Substitutions in a nanobody against a bacterial flavodoxin-like protein

The nanobody in this study covered a mostly helical surface of a bacterial flavodoxin-like domain-containing protein. Hydrophobic side chains of phenylalanine, leucine, isoleucine and methionine lay there among lysines, glutamates and other polar residues.

Target sequence: MSKALIVFATRSGQTERIAELIAEGLRMTGMEVDIKNASTIKDPAELNGYDAYLFGSATYHGEMMPSMKQLLFLAEKADLEGKCGGSFGSYGWSGEAPPRIFDTMKNIYKMKMGGDCLRLKTVSLEGGTQMAQGYGKEIGKLAA

Starting nanobody sequence: EVQLVESGGGLVQAGGSLRLSCVASGITISNNILAWYRQPPGNERDWVATIGTKKITYADSVKGRFTVSRDNAKNTLYLQMNSLEPEDTATYYCWDLRREIWGQGTLVTVSS

Here is the predicted structure of the unmutated complex.
Amino acid sequence: MSKALIVFATRSGQTERIAELIAEGLRMTGMEVDIKNASTIKDPAELNGYDAYLFGSATYHGEMMPSMKQLLFLAEKADLEGKCGGSFGSYGWSGEAPPRIFDTMKNIYKMKMGGDCLRLKTVSLEGGTQMAQGYGKEIGKLAA
Amino acid sequence: EVQLVESGGGLVQAGGSLRLSCVASGITISNNILAWYRQPPGNERDWVATIGTKKITYADSVKGRFTVSRDNAKNTLYLQMNSLEPEDTATYYCWDLRREIWGQGTLVTVSS
């Protein structure tokens, strides 16, 4: 069975909720899904062994969360090349974190990226359920 | 304080070569992941190459023509650019992944 890893960094819990909805979408495609907080990952080896990866961060003062910056440093040392990838996050203003994560996964790790990154504004979270689940389905189909 | 300072840009004819340098201070380049990006006039920054802890990777558009290397003793990242084309005209930046900092950039102009 194919496996996906979702790693999130959140300030208010909103990005964690997006991660949960993406996981539902991935499971609908038949994938097993692990969800982890970026702050709990200490070793690159913890990132190995999945077919698809989604990394998500809230944007705070125009930057991604520090724990996601550290995760991206660790992830360069993991075996991610050629694996399916996506990025996501919540934001209230500009939303720089998801596109920066997407670029890193695509260009530095050389992952096979699904579509575009997922950005959800906090004020539209109800409309975001279908978007987040749909993103999970998109990545799950890419990994099949 | 962490700083990245690029140099070596200039005007060169198509088919020519240039070597760019990025001198780092406040970080040790041997323990960090560094990249070259470029920004063509009027366009967004594009990724060029990365030197990581495990491997060196290149954008398809420069593969085989550009080479990234580092000199740990001088704390300097290099970009050797060969077989330059007019499409390589851009301001070239070095970038540190861990701190997400940029240098000031160095302009490369390739004339036909």
């Amino acid at each position: 069975m194919s496996k996906a890893l979702i790693v999130f960094a959140t300030r208010s819990g909103q990005t964690e909720r997006i991660a949960e909805l993406i996981a539902e979408g991935l499971r609908m495609t038949g994938m097993e899904v692990d969800i982890k907080n970026a702050s709990t990952i200490k070793d690159p080896a913890e990132l190995n062994g999945y077919d698809a990866y989604l990394f998500g961060s809230a944007t705070y003062h125009g930057e991604m969360m520090p724990s996601m910056k550290q995760l991206l440093f660790l992830a360069e040392k993991a075996d991610l090349e050629g694996k399916c990838g996506g990025s996501f996050g919540s934001y209230g203003w500009s939303g720089e974190a998801p596109p920066r994560i997407f670029d890193t996964m695509k260009n530095i790790y050389k992952m096979k990226m699904g579509g575009d990154c997922l950005r959800l504004k906090t004020v539209s979270l109800e409309g975001g359920t279908q978007m987040a689940q749909g993103y999970g389905k998109e990545i799950g189909k890419l990994a099949a | 304080e962490v700083q990245l300072v690029e140099s070596g840009g200039g005007l060169v004819q198509a088919g020519g070569s240039l070597r760019l340098s990025c001198v780092a201070s406040g970080i040790t380049i041997s323990n960090n992941i560094l990249a070259w990006y470029r920004q063509p006039p009027g366009n967004e920054r594009d990724w060029v190459a990365t030197i990581g802890t495990k491997k060196i990777t290149y954008a398809d558009s420069v593969k085989g023509r550009f080479t990234v290397s580092r000199d740990n003793a001088k704390n300097t990242l290099y970009l050797q650019m060969n077989s330059l084309e007019p499409e390589d005209t851009a301001t070239y930046y070095c970038w540190d992944l861990r701190r997400e900092i940029w240098g000031q950039g160095t302009l490369v102009t390739v004339s036909s």

Every structure here was computed, and every binding outcome was inferred from those models rather than measured.

In the starting model, the binder's CDR1 lay against target Phe73 and Glu76, while CDR2 reached from target Glu76 and Lys77 across to Ile108 and Lys110. CDR3 covered target Met64, Lys69, Leu72, Phe73 and Ile108, and the framework met target Asp103, Asn107 and Lys110. In each round a script made one substitution in the reference, meaning the best design up to that point.

1. Thr50 in CDR2, which rested against target Ile108, was changed to Asn. The variant was predicted to bind worse than the starting design and was dropped. It could not be placed on the target with confidence, so there were no contacts to explain the loss.

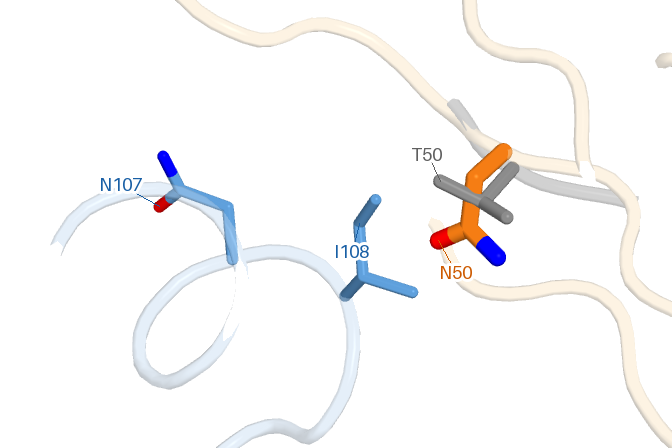
Thr50 to Asn, with the old side chain in gray, the new one in orange, and target Asn107 and Ile108 in blue. Only one of the repeated predictions is pictured each time, with dashes for its possible hydrogen bonds; the text goes by what most predictions agree on, which may be fewer bonds.

2. Arg98 to Asn altered a CDR3 residue that lay against target Phe73. Predicted binding was worse, and Arg98 stayed. No reliable pose emerged, but the long arginine side chain may have covered the aromatic ring in a way that the short asparagine could not.

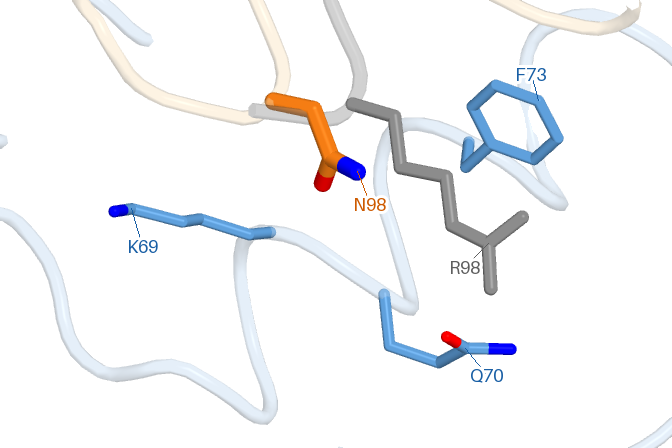
Arg98 to Asn, near target Lys69, Gln70 and Phe73.

3. Lys54 in CDR2 touched target Lys77 and formed a hydrogen bond to the backbone of target Ala78. Changing it to His gave a design predicted to bind worse, so the starting design remained the reference. The variant's position on the target was uncertain, which left the cause open.

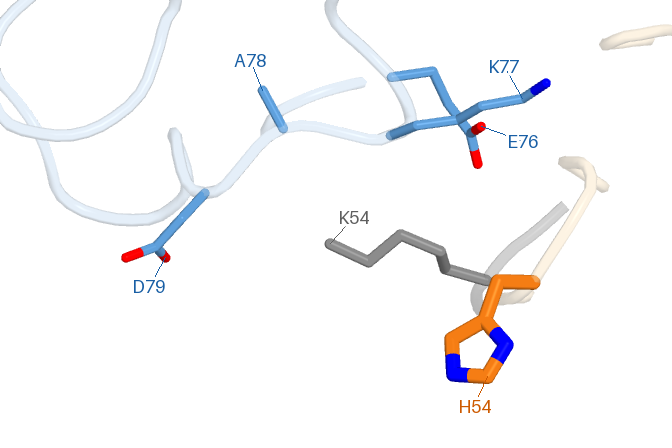
Lys54 to His, beside target Glu76, Lys77, Ala78 and Asp79.

4. Glu100 to Tyr replaced a CDR3 residue that contacted target Met64 and Lys69. This design was predicted to bind far better and became the reference. The tyrosine packed against Met64, Leu72 and Arg100 of the target and formed a hydrogen bond to target Thr104. The site probably suited a large ring that could cover nonpolar surface while presenting a hydroxyl to a polar partner.

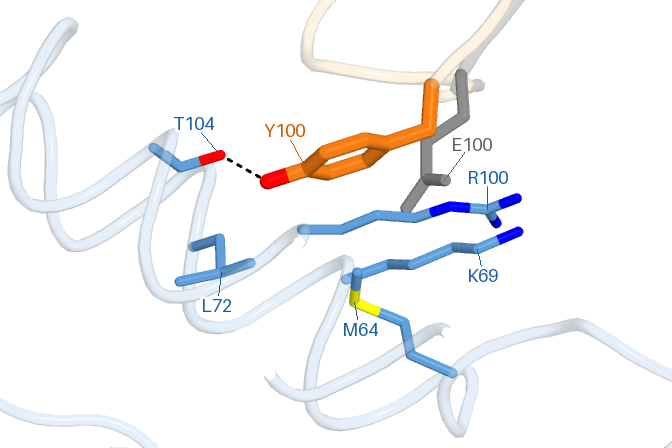
Glu100 to Tyr, among target Met64, Lys69, Leu72, Arg100 and Thr104.

5. Tyr100 to Gly removed the binder side chain that met target Met64, Leu72, Arg100 and Thor104. The prediction was for far worse binding, and the tyrosine was kept. Although the complex could not be modelled reliably, glycine has no side chain to supply that packing or hydrogen bond, and it may also have loosened the loop.

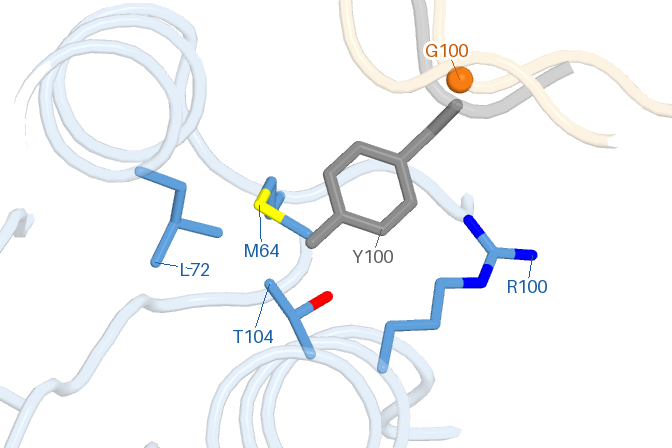
Tyr100 to Gly, overlaid on the reference pose with target Met64, Leu72, Arg100 and Thr104.

6. Tyr100 to Ile put a branched aliphatic residue in place of the ring that lay against target Met64, Leu72 and Arg100 and bonded to Thr104. It was predicted to bind far worse and was discarded. No dependable pose was found. Hydrophobicity alone seemed insufficient here, perhaps because isoleucine lacks the reach, flat face and hydroxyl of tyrosine.

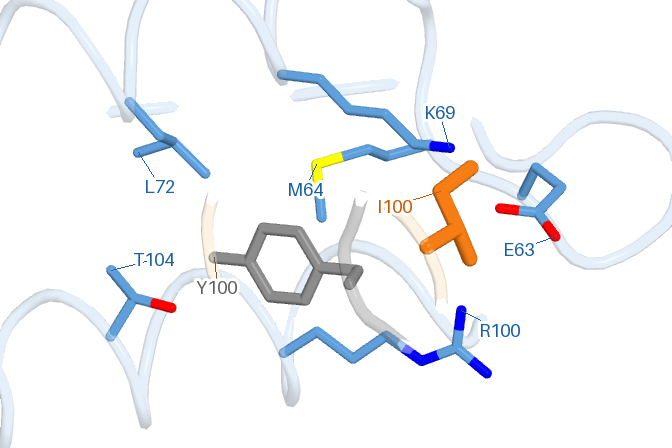
Tyr100 to Ile, overlaid on the reference pose near target Met64, Leu72, Arg100 and Thr104.

7. Thr50 to Val exchanged a hydroxyl for a methyl group in the CDR2 residue next to target Ile108. Modelled binding was far worse, leaving the reference unchanged. The variant had no trustworthy pose, but because the two side chains are nearly the same shape, the result suggested that polarity mattered at this position.

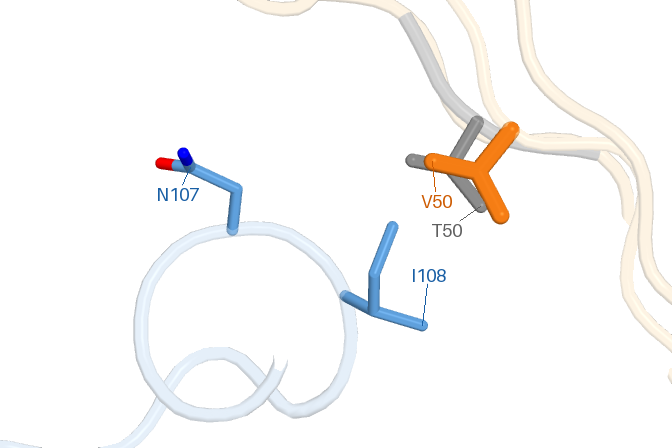
Thr50 to Val, next to target Asn107 and Ile108.

8. Lys54 to Tyr changed a CDR2 residue that, in the current reference, touched target Lys77 and hydrogen-bonded to its backbone. The variant was predicted to bind better, and Tyr54 was carried forward with Tyr100. The new residue lay along target Glu76 and Lys77 and bonded to the Glu76 backbone, while binder Lys55 lost a salt bridge to target Glu81. Broader packing may have outweighed that loss. A ring as such did not appear to be enough, since the smaller histidine had fared worse in the starting design.

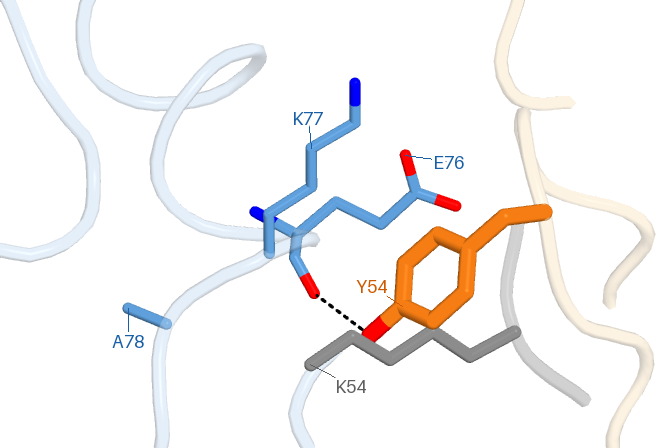
Lys54 to Tyr, beside target Glu76, Lys77 and Ala78.

9. Lys55 in CDR2, by now only grazing target Glu76, was changed to Asn. Binding was predicted to be far worse, so the lysine stayed. The variant could not be positioned reliably, and the slight original contact did not explain so large an effect.

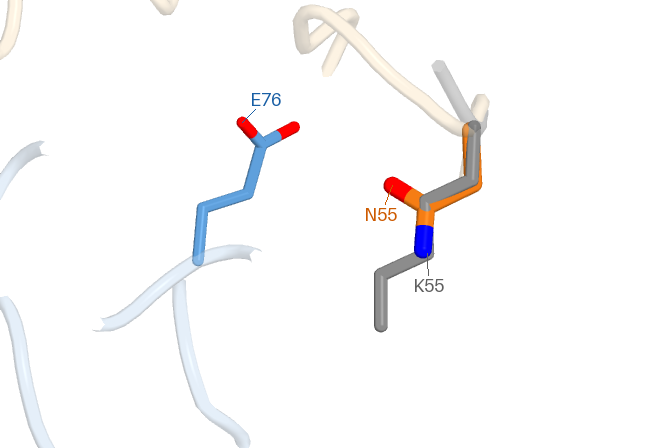
Lys55 to Asn, overlaid on the reference pose with target Glu76.

10. Tyr100 to Glu restored the starting residue where the binder's tyrosine now packed against target Met64 and Arg100 and bonded to Thr104. The reversion was predicted to bind worse and was not kept. The glutamate formed salt bridges with target Lys69 and Arg100 and a hydrogen bond to the Met64 backbone, but it also sat close to the negative charge of target Glu63. Contacts in CDR1 and CDR2 shifted as well. Repulsion, with the loss of the ring and its bond to Thr104, may have cost more than the salt bridges returned.

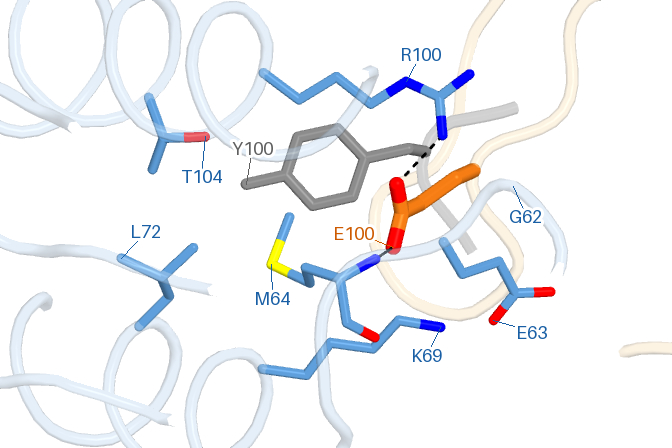
Tyr100 to Glu, among target Glu63, Met64, Lys69, Arg100 and Thr104.

11. Tyr100 to Val placed a small branched side chain at the same CDR3 contact with target Met64, Arg100 and Thor104. Far worse binding was predicted, and the reference stood. There was no reliable model of the complex, but valine, like isoleucine, was probably unable to span the surface that tyrosine covered.

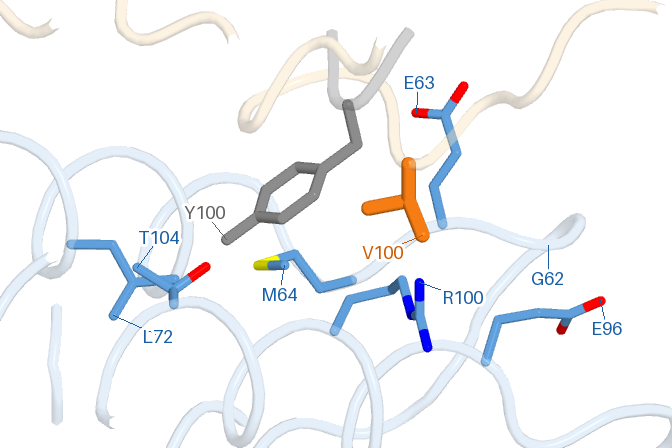
Tyr100 to Val, near target Met64, Leu72, Arg100 and Thr104.

12. Thr50 to Asn was tried again at the contact with target Ile108, now in a binder carrying Tyr54 and Tyr100. This time it was predicted to bind about as well as the reference, which kept Thr50. The asparagine still touched Ile108 and added a hydrogen bond to the backbone of target Asn107. Binder Ile33 gained contact with target Ile108, and binder Tyr100 with target Lys69. The contrast with round 1 suggested that tolerance for this polar replacement depended on the rest of the interface.

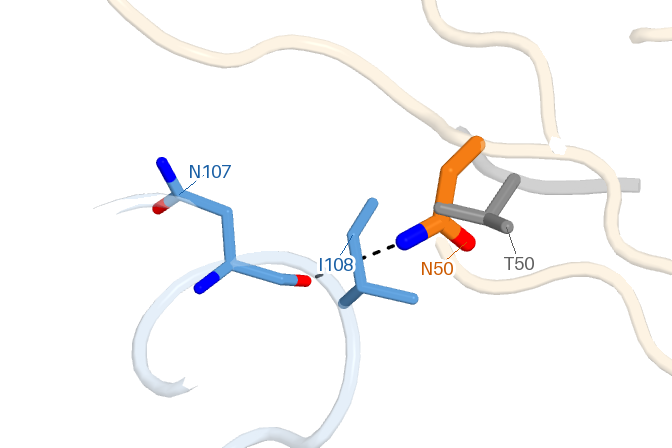
Thr50 to Asn, with target Asn107 and Ile108.

13. Asn32 to Asp introduced a negative charge at a CDR1 position that only brushed target Phe73. Predicted binding was essentially unchanged, and the substitution was not adopted. The aspartate made the same marginal contact, which may explain why it mattered little. Elsewhere, binder Tyr100 lost contact with target Met64 and moved its hydrogen bond from target Thr104 to Asp103.

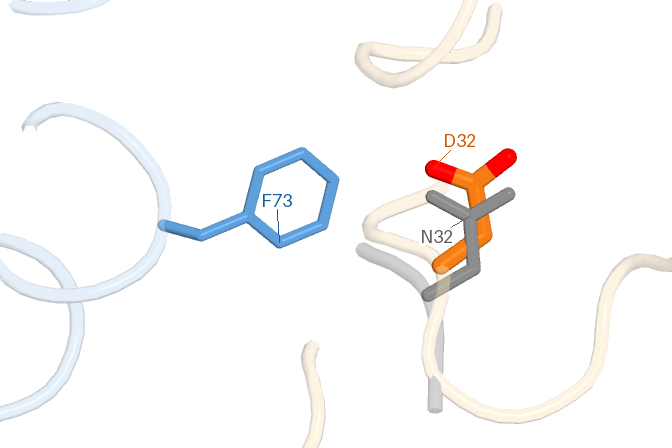
Asn32 to Asp, near target Phe73.

14. Leu97 in CDR3, which packed against target Phe73, was shortened to Ala. The resulting design was predicted to bind far worse and was set aside. Its pose was unresolved, but trimming the leucine plausibly removed hydrophobic cover from the phenylalanine ring.

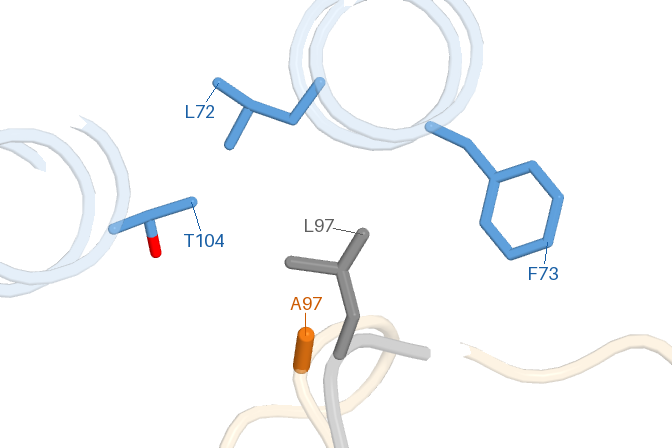
Leu97 to Ala, overlaid on the reference pose with target Leu72, Phe73 and Thr104.

15. Thr53 to Ile replaced a CDR2 residue that touched target Glu76 and hydrogen-bonded to it through both side chain and backbone. Better binding was predicted, making this design the reference. The isoleucine kept the backbone bond and packed against target Phe73. Binder Tyr54 lost its bond to the Glu76 backbone, but the backbones of Tyr54 and Lys55 both gained bonds to Glu76, and Lys55 also bonded to that residue's backbone. The gain probably came from added hydrophobic contact while the loop kept Glu76 supplied with polar partners.

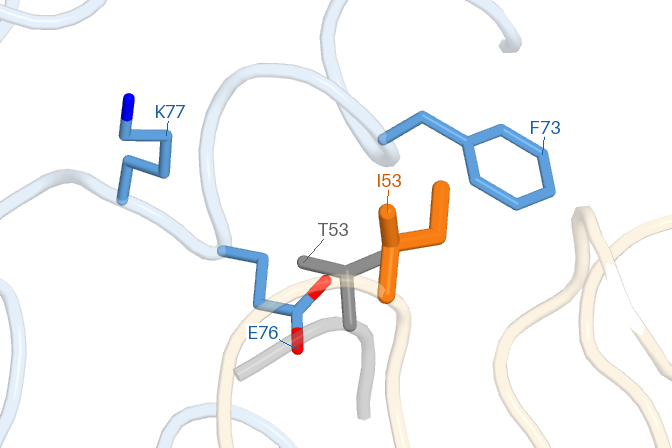
Thr53 to Ile, beside target Phe73, Glu76 and Lys77.

The best design overall combined Glu100 to Tyr, Lys54 to Tyr and Thr53 to Ile. It was predicted to bind far better than the starting nanobody, and its interface was modelled with confidence.

Final nanobody sequence: EVQLVESGGGLVQAGGSLRLSCVASGITISNNILAWYRQPPGNERDWVATIGIYKITYADSVKGRFTVSRDNAKNTLYLQMNSLEPEDTATYYCWDLRRYIWGQGTLVTVSS

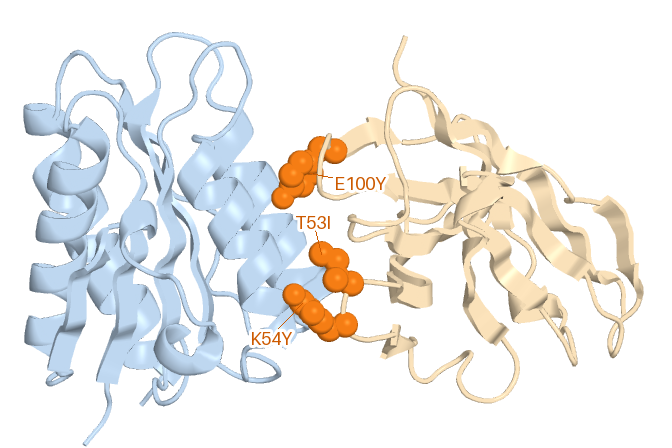
The whole final complex, with the target in pale blue, the binder in pale orange and the substituted side chains as orange spheres.

Taken together, the predictions favored a binder that covered the target's hydrophobic patches and met the polar groups beside them. Around target Phe73, they favored sizeable aliphatic side chains at binder positions 53 and 97, along with the long Arg98. At binder position 100 they preferred tyrosine, whose ring lay against target Met64 and Arg100 and whose hydroxyl could reach Thr104. Along target Glu76 and Lys77, they favored Tyr54 in a CDR2 loop whose backbone bonded to Glu76. Binder position 50, next to target Ile108, appeared to need a small polar residue, with threonine the safest choice. Binder Ile33, Tyr37, Trp47 and Trp95 also lined the final interface but were never varied.

The predictions disfavored glycine, branched aliphatic residues or glutamate at binder position 100, Ala at 97, Asn at 98, Val at 50 and His at 54. They also favored keeping Lys55 over Asn, even though its contact with the target looked slight when that substitution was made.